The target is PanM, the aspartate 1-decarboxylase autocleavage activator from Motilimonas: MRLSCFQANQIEPQLLIDLTKIYNISLVQAQDLVEDANQALFVAMFNDRHIAACKIKKSGATAQLVDFTVRDLTRRRGVGKFLLSQLEQTLAAEGIRQVELTDPNQASIAAFAAAMGYTFDQHVWTKAL

The starting design is a 72-residue minibinder: DDEEIYEKLKKKVEKIAEERGYTGLDESDLESIVEFIVDIQADSEEELYNIVDTISDEQIENYLEFFIEFPQ

Here is the predicted structure of the unmutated complex.
């Protein structure tokens, strides 16, 4: 698989360029994501470029996924599926027991979340790990 | 001209696909692959103008494999 997914531990120059395209985010904001122990940034990389990302906020054994975004590959559901599966495995290994998938537009993520095994709980899509 | 660059890149992608045994790709598939390459690999107009010469055959093959592995 030429597509790799991992937690970013620092903001490299190419990652910043790609994050600007994904989130329109400053260097300081990006550094906060990787430097705060209660936050994390997961990325998908293809041909030395970052094509998808997800911000994570951790609280106890729960992780909230924020701004789950796939670049030009929104028509390629497989990238989102791959990224979400990989981050779930990593979070489970860290002791996270529940994941919350959030999106300001709930209708836009419903089919994806359901396909990935999430259940809607009045306000948010959740999955036990 | 952006259209000329896209056509040259498409021909390069098609050549690699033929040489390396990627079959079943129609014109629409090739156009989609080219659009994806440009969107991901070209961070600036300068990179766009040079993309045909700078993208490697291995990188093109990675995009071909991606489109087969991640359809739709």
């Amino acid at each position: 698989m030429r597509l790799s997914c991992f937690q970013a531990n620092q903001i490299e120059p190419q990652l910043l360029i790609d994050l600007t395209k994904i989130y329109n985010i400053s260097l300081v904001q990006a550094q906060d994501l990787v430097e705060d122990a209660n936050q994390a940034l997961f990325v998908a990389m293809f041909n030395d470029r970052h094509i998808a990302a997800c911000k994570i906020k951790k609280s106890g054994a729960t992780a909230q996924l924020v701004d789950f975004t796939v670049r030009d590959l929104t028509r390629r559901r497989g990238v989102g599926k791959f990224l979400l599966s990989q981050l779930e495995q990593t979070l489970a290994a860290e002791g996270i027991r529940q994941v919350e998938l959030t999106d300001p537009n709930q209708a836009s993520i419903a089919a994806f979340a359901a396909a990935m095994g999430y259940t809607f709980d009045q306000h948010v899509w959740t999955k036990a790990l | 001209d952006d259209e000329e660059i896209y056509e040259k890149l498409k021909k390069k992608v098609e050549k690699i696909a033929e040489e390396r045994g990627y079959t079943g790709l129609d014109e629409s598939d090739l156009e989609s692959i080219v659009e994806f390459i440009v969107d991901i690999q070209a961070d600036s107009e300068e990179e766009l103008y040079n993309i045909v010469d700078t993208i490697s055959d291995e990188q093109i093959e990675n995009y071909l494999e991606f489109f087969i592995e991640f359809p739709q």

The site mixes hydrophobic side chains with basic ones. From the binder's second helix, F36 rests on target L73, and I40 on target R49, I51 and R71. Binder D43 forms salt bridges with target K21 and R49. The fourth helix covers target F46 and N47, and binder F70 reaches target M1, L3 and G78.

Every structure and outcome here is computed rather than measured, so any conclusion about binding is a prediction. Each step changes the incumbent, the best design so far.

## Step 1

Q: What do I40D and F66R do to the starting design?

A: They make it far inferior by the score. Binder I40 and F66, the latter against target F46 and V79, both become charged, and the binder can no longer be placed reliably. Lost hydrophobic packing is a likely cause, though neither change is isolated.

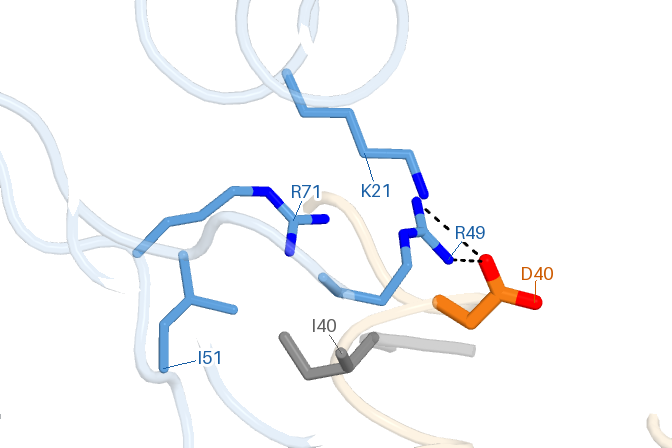
I40D, with the old side chain gray, the new one orange, and target K21, R49, I51 and R71 blue. These views use one predicted model apiece and draw its polar contacts as dashes; the text follows the consensus of the predictions, so the two can differ.

## Step 2

Q: How do I40E and F66N fare?

A: By the score this pair is far inferior, again without a dependable model of the complex. Glutamate reaches farther than aspartate and asparagine is neutral, but presumably they cannot replace the nonpolar contacts.

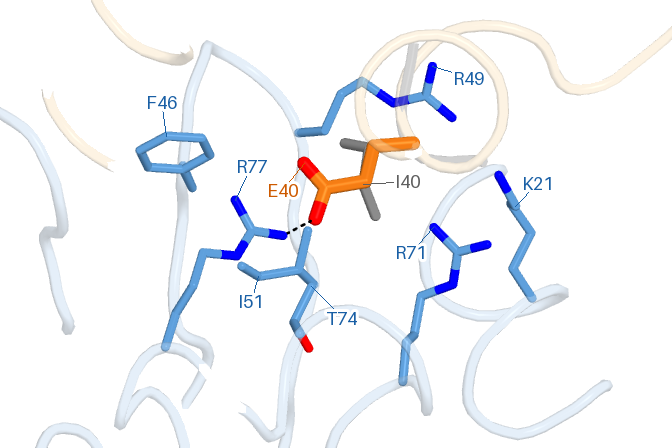
I40E among target residues including R49, I51 and R71.

## Step 3

Q: What follows from F36M with F70N?

A: The result is superior by the score and becomes the incumbent. Binder residue 36 shifts from target L73 to T74 and R77. Residue 70 leaves target M1, L3 and G78 to lie against R77, making a backbone hydrogen bond to it. Binder F66 gains contact with target T74 and R77, and binder F67 gains a backbone hydrogen bond to R77. Gathering around this arginine may explain the gain, which belongs to the pair.

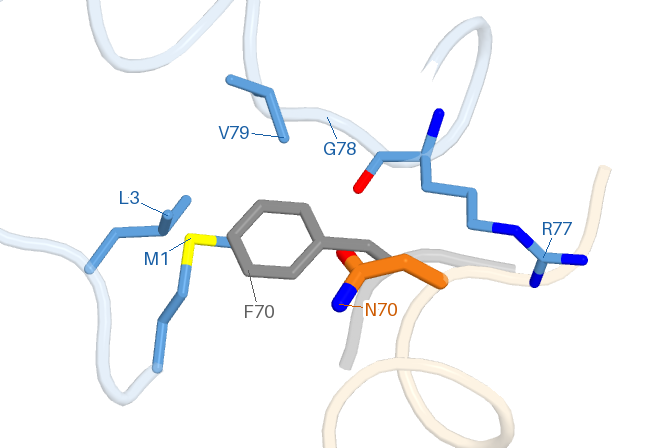
F70N with target M1, L3, R77, G78 and V79.

## Step 4

Q: How does I40V compare?

A: It is inferior by the score. Valine still touches target R49 and I51, but the backbone hydrogen bond to R49 goes, as does binder Q72's bond to the target R75 backbone. One carbon fewer probably seats the helix less well.

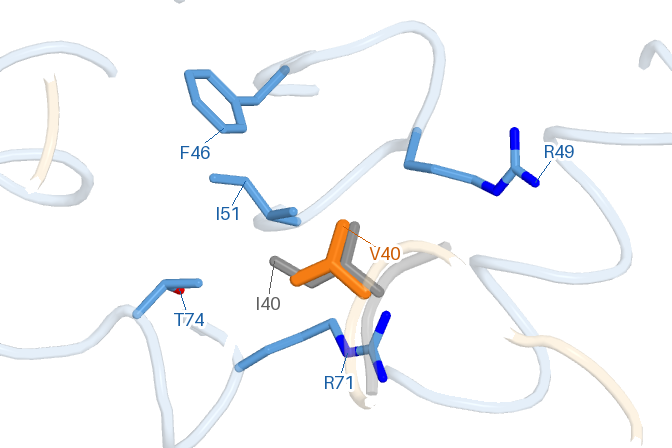
I40V with target F46, R49, I51, R71 and T74.

## Step 5

Q: What does Q41M do in the second helix?

A: The score judges it inferior. The backbone hydrogen bond to target R49 survives, while binder D43 loses its bond to target Q14. The contacts at 41 itself do not explain the decline.

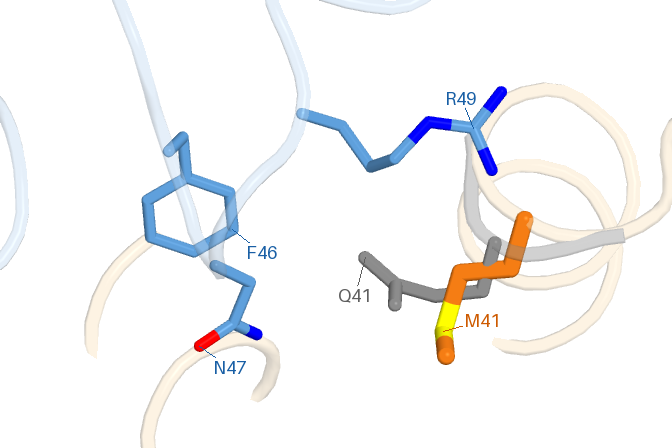
Q41M with target F46, N47 and R49.

## Step 6

Q: What happens with F66E in the fourth helix?

A: The design is far inferior by the score. Phenylalanine touches target F46, T74, R77 and V79; glutamate keeps only F46 and adds a salt bridge to target R2. Binder F67 and N70 lose their backbone bonds to R77. The ion pair apparently cannot repay the lost packing.

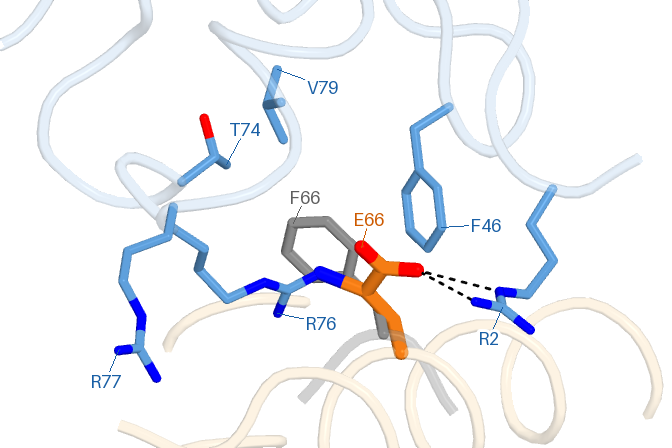
F66E with target R2, F46, T74, R77 and V79.

## Step 7

Q: Does Q72E, at the binder's C-terminus, matter?

A: Yes, it proves inferior by the score. Glutamine hydrogen-bonds to the target R75 backbone and leans on R77, whereas glutamate only grazes R76 and R77. The amide can donate a hydrogen bond, which may count for more here than complementary charge.

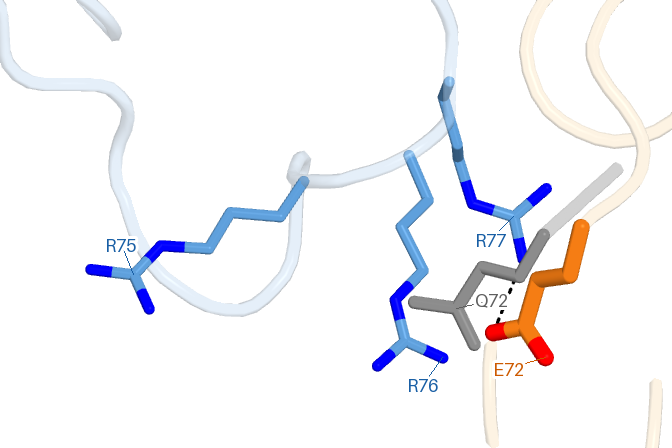
Q72E with target R75, R76 and R77.

## Step 8

Q: What is the effect of I40R?

A: It is far inferior by the score. Isoleucine's contacts with target R49 and I51 give way to an uncertain placement of the binder. A long cation plausibly fits poorly beside target R49 and R71.

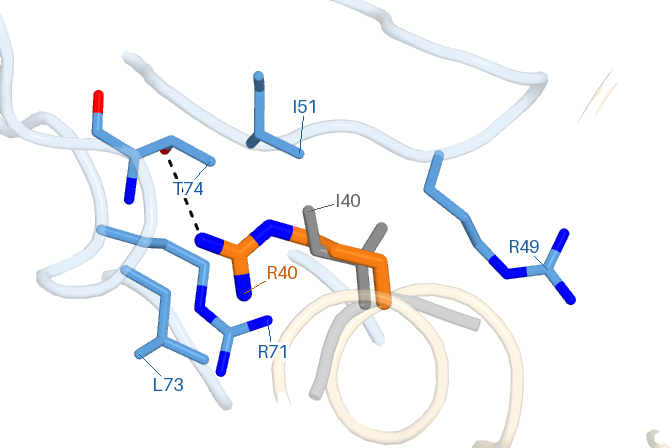
I40R with target R49, I51, R71, L73 and T74.

## Step 9

Q: How does I40N fare?

A: By the score, it is far inferior. Asparagine keeps the backbone bond to target R49 and adds a hydrogen bond to R71, but stops packing against R49 and I51. Since it is close to isoleucine in size, nonpolar character seems to be what counts.

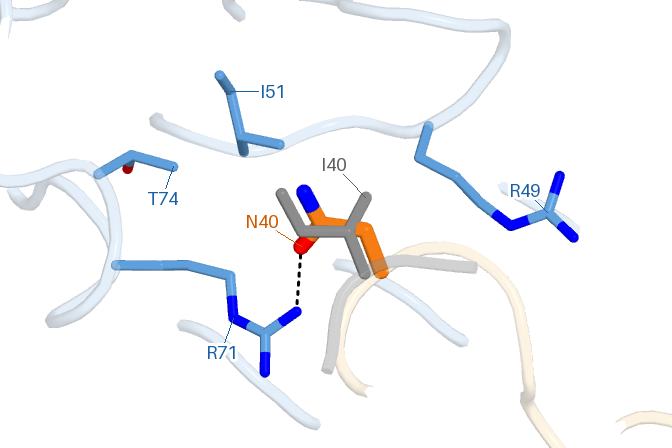
I40N with target R49, I51, R71 and T74.

## Step 10

Q: What do M36L and F66K produce together?

A: A design far inferior by the score, with no trustworthy docking arrangement. Both original residues touch target T74 and R77. Step 6 makes the charge at 66 suspect, but leucine's share is unknown.

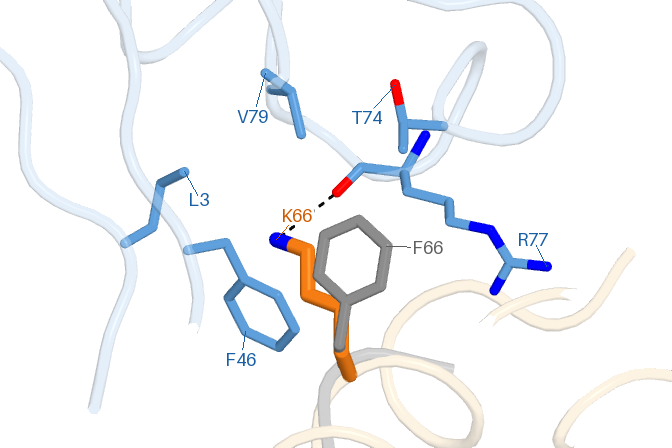
F66K with target L3, F46, T74, R77 and V79.

## Step 11

Q: What comes of Q41E?

A: It is inferior to the incumbent by the score. Glutamate retains the backbone bond to target R49 and adds a salt bridge with it. However, binder I40 loses its backbone bond to R49, binder E65 its salt bridge to target R2, and binder Q72 its bond to target R75. These losses seem to outweigh the new pairing.

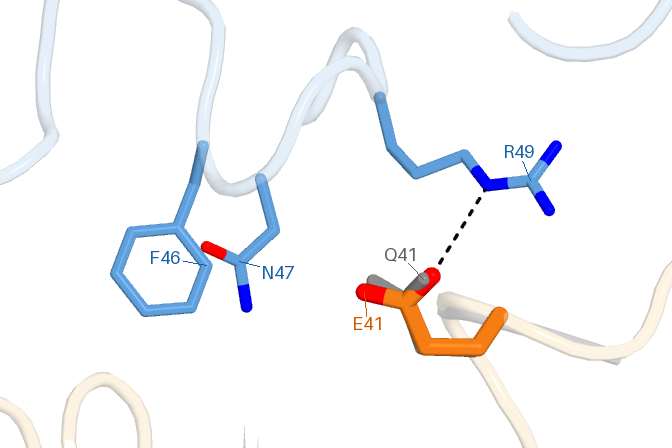
Q41E with target F46, N47 and R49.

## Step 12

Q: How does F66L compare?

A: Superior by the score, it is carried forward. Leucine holds target F46 and R77 while releasing T74 and V79. Binder E47 gains a salt bridge to target R49, and binder M36 and N62 stop packing against target R77 and N47, respectively. This suggests that position 66 needs hydrophobicity but not an aromatic ring.

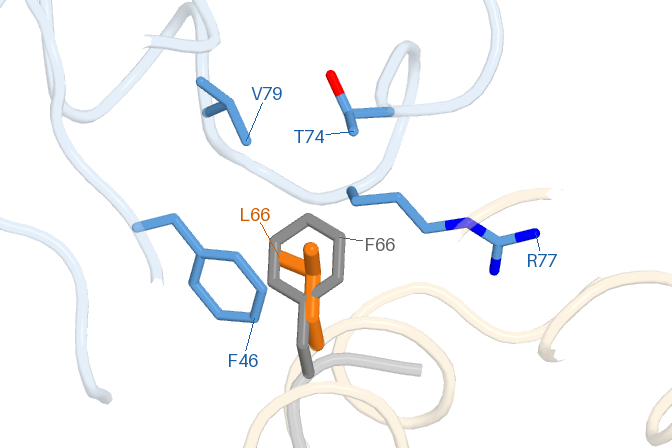
F66L with target F46, T74, R77 and V79.

## Step 13

Q: What does F67K do, one position along?

A: The variant is inferior by the score. Phenylalanine lies against target R77 and makes a backbone hydrogen bond to it. Lysine does neither and brings a positive charge near the arginine, probably repelling it.

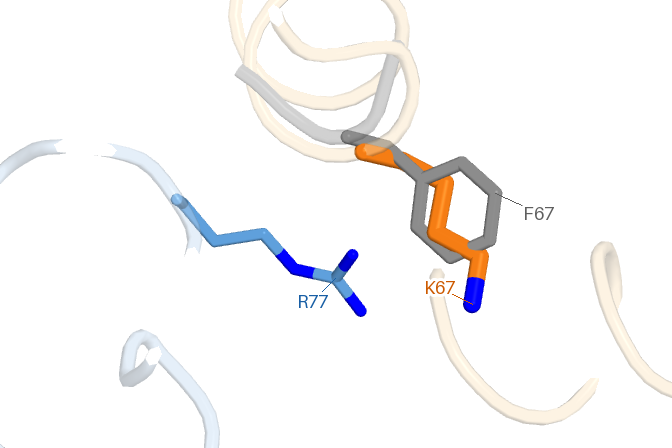
F67K beside target R77.

## Step 14

Q: What is the result of Y63N?

A: The score rates it inferior. Asparagine still touches target F46, and binder I40 and Q41 gain contacts with target F46 and N47, respectively, but binder N70 stops packing against target R77. The smaller side chain may cover F46 less well.

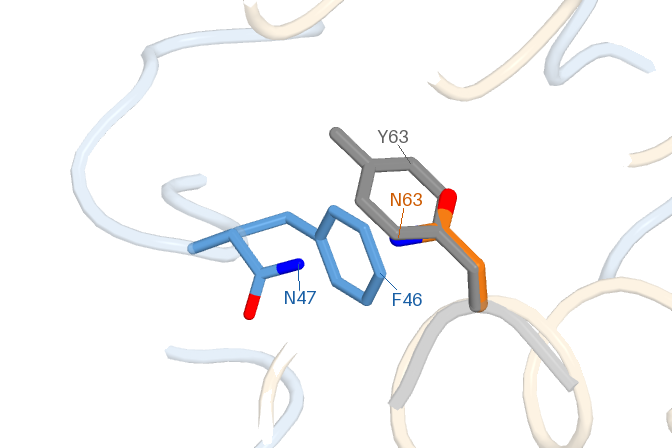
Y63N with target F46 and N47.

## Step 15

Q: How do M36V and A42D fare together?

A: They are inferior by the score. Valine hardly reaches target L73 and T74, where methionine rests. Binder D42, D39 and I40 gain backbone bonds to target K21, but the I40 bond to target R49 disappears, along with the salt bridges from binder D43 to K21 and binder E47 to R49. Either change could be responsible.

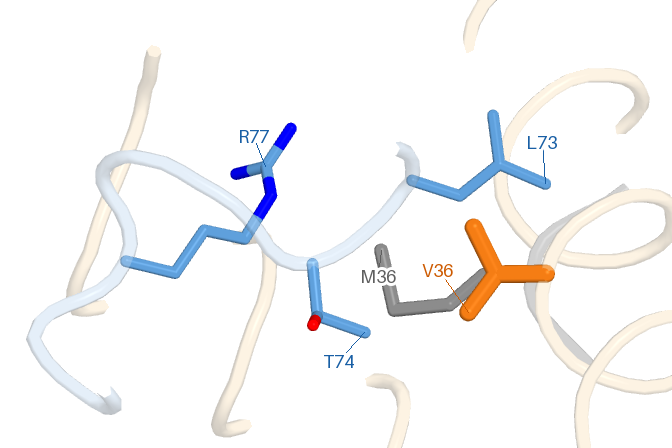
M36V with target L73, T74 and R77.

## Step 16

Q: What does A42I do in the binder's loop?

A: It is about level by the score, so the incumbent stays. Alanine only brushes target K21, while isoleucine makes a backbone hydrogen bond to it. The larger side chain appears to add little.

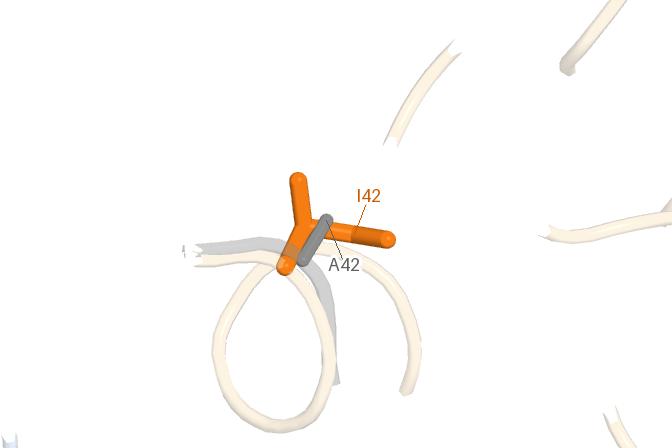
A42I, with no target residue near enough to be drawn.

## Step 17

Q: What happens with F67V?

A: The design is far superior by the score and takes over as incumbent. Valine stays against target R77, without the earlier backbone bond. Binder Q41 gains a hydrogen bond to the target N47 backbone, and binder E47 loses its salt bridge to target R49. A compact nonpolar group may settle better here, though the contacts do not explain so large a gain.

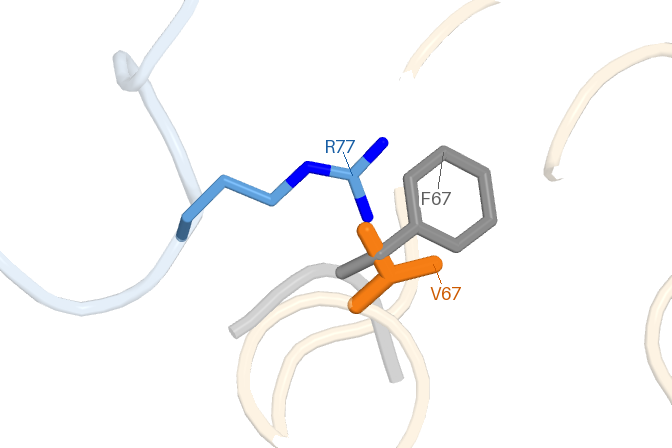
F67V beside target R77.

## Step 18

Q: How does P71E affect the binder's tail?

A: It leaves the design far inferior by the score. Proline scarcely meets target R76 and R77, and glutamate makes no lasting contact. Binder N70 loses its backbone bond to R77, so proline's rigidity may help hold its neighbor in place.

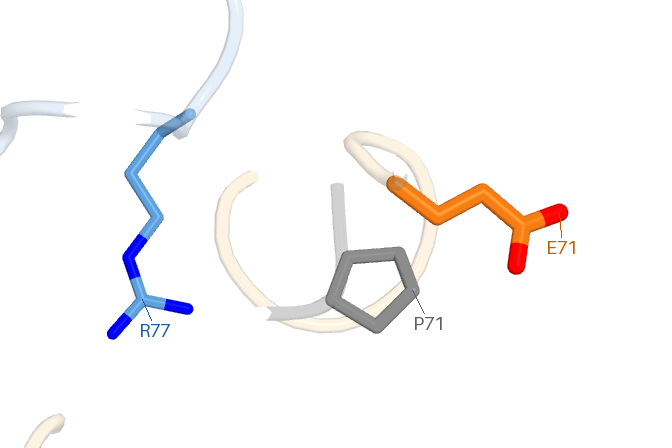
P71E with target R77.

## Step 19

Q: What follows from V67D?

A: By the score it is far inferior. Aspartate trades packing against target R77 for a salt bridge with it. Binder M36 regains contact with R77, but binder N70 loses its backbone bond there, and binder Q41 its bond to target N47. At this position, the arginine seems better met by nonpolar surface than by either charge.

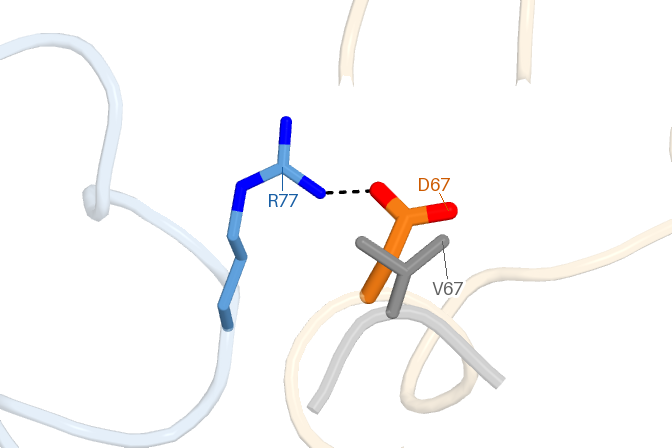
V67D beside target R77.

## The resulting design

The best design carries F36M, F70N, F66L and F67V: DDEEIYEKLKKKVEKIAEERGYTGLDESDLESIVEMIVDIQADSEEELYNIVDTISDEQIENYLELVIENPQ

It is far superior to the start by the score, and its interface is predicted with confidence.

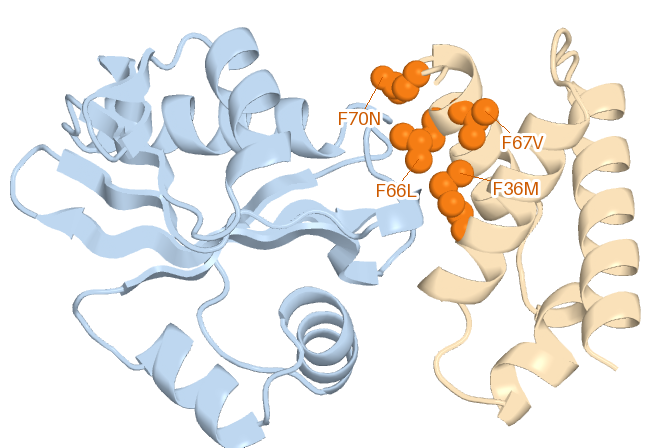
The whole final complex, with the target pale blue, the binder pale orange and the changed side chains as orange spheres.

The predictions favor nonpolar side chains at the center of this basic site: isoleucine at binder position 40 against target R49 and I51, tyrosine at 63 on F46, leucine at 66 on F46 and R77, and valine at 67 on R77. Binder M36, on target L73 and T74, and binder N70, bonded to target R77, are supported as a pair.

Around that center, the predictions favor keeping glutamine at 41 and 72, bonded to the target's N47 and R75 backbones, and proline at 71. Binder D39, D43 and E65 form modelled salt bridges, although no step tests them.

They disfavor charge at 40, 66 or 67, a smaller or polar residue at 40, and glutamate at 41, 71 or 72. Above all, they argue against giving up packing or hydrogen bonds simply to pair an acid with one of the target's many arginines.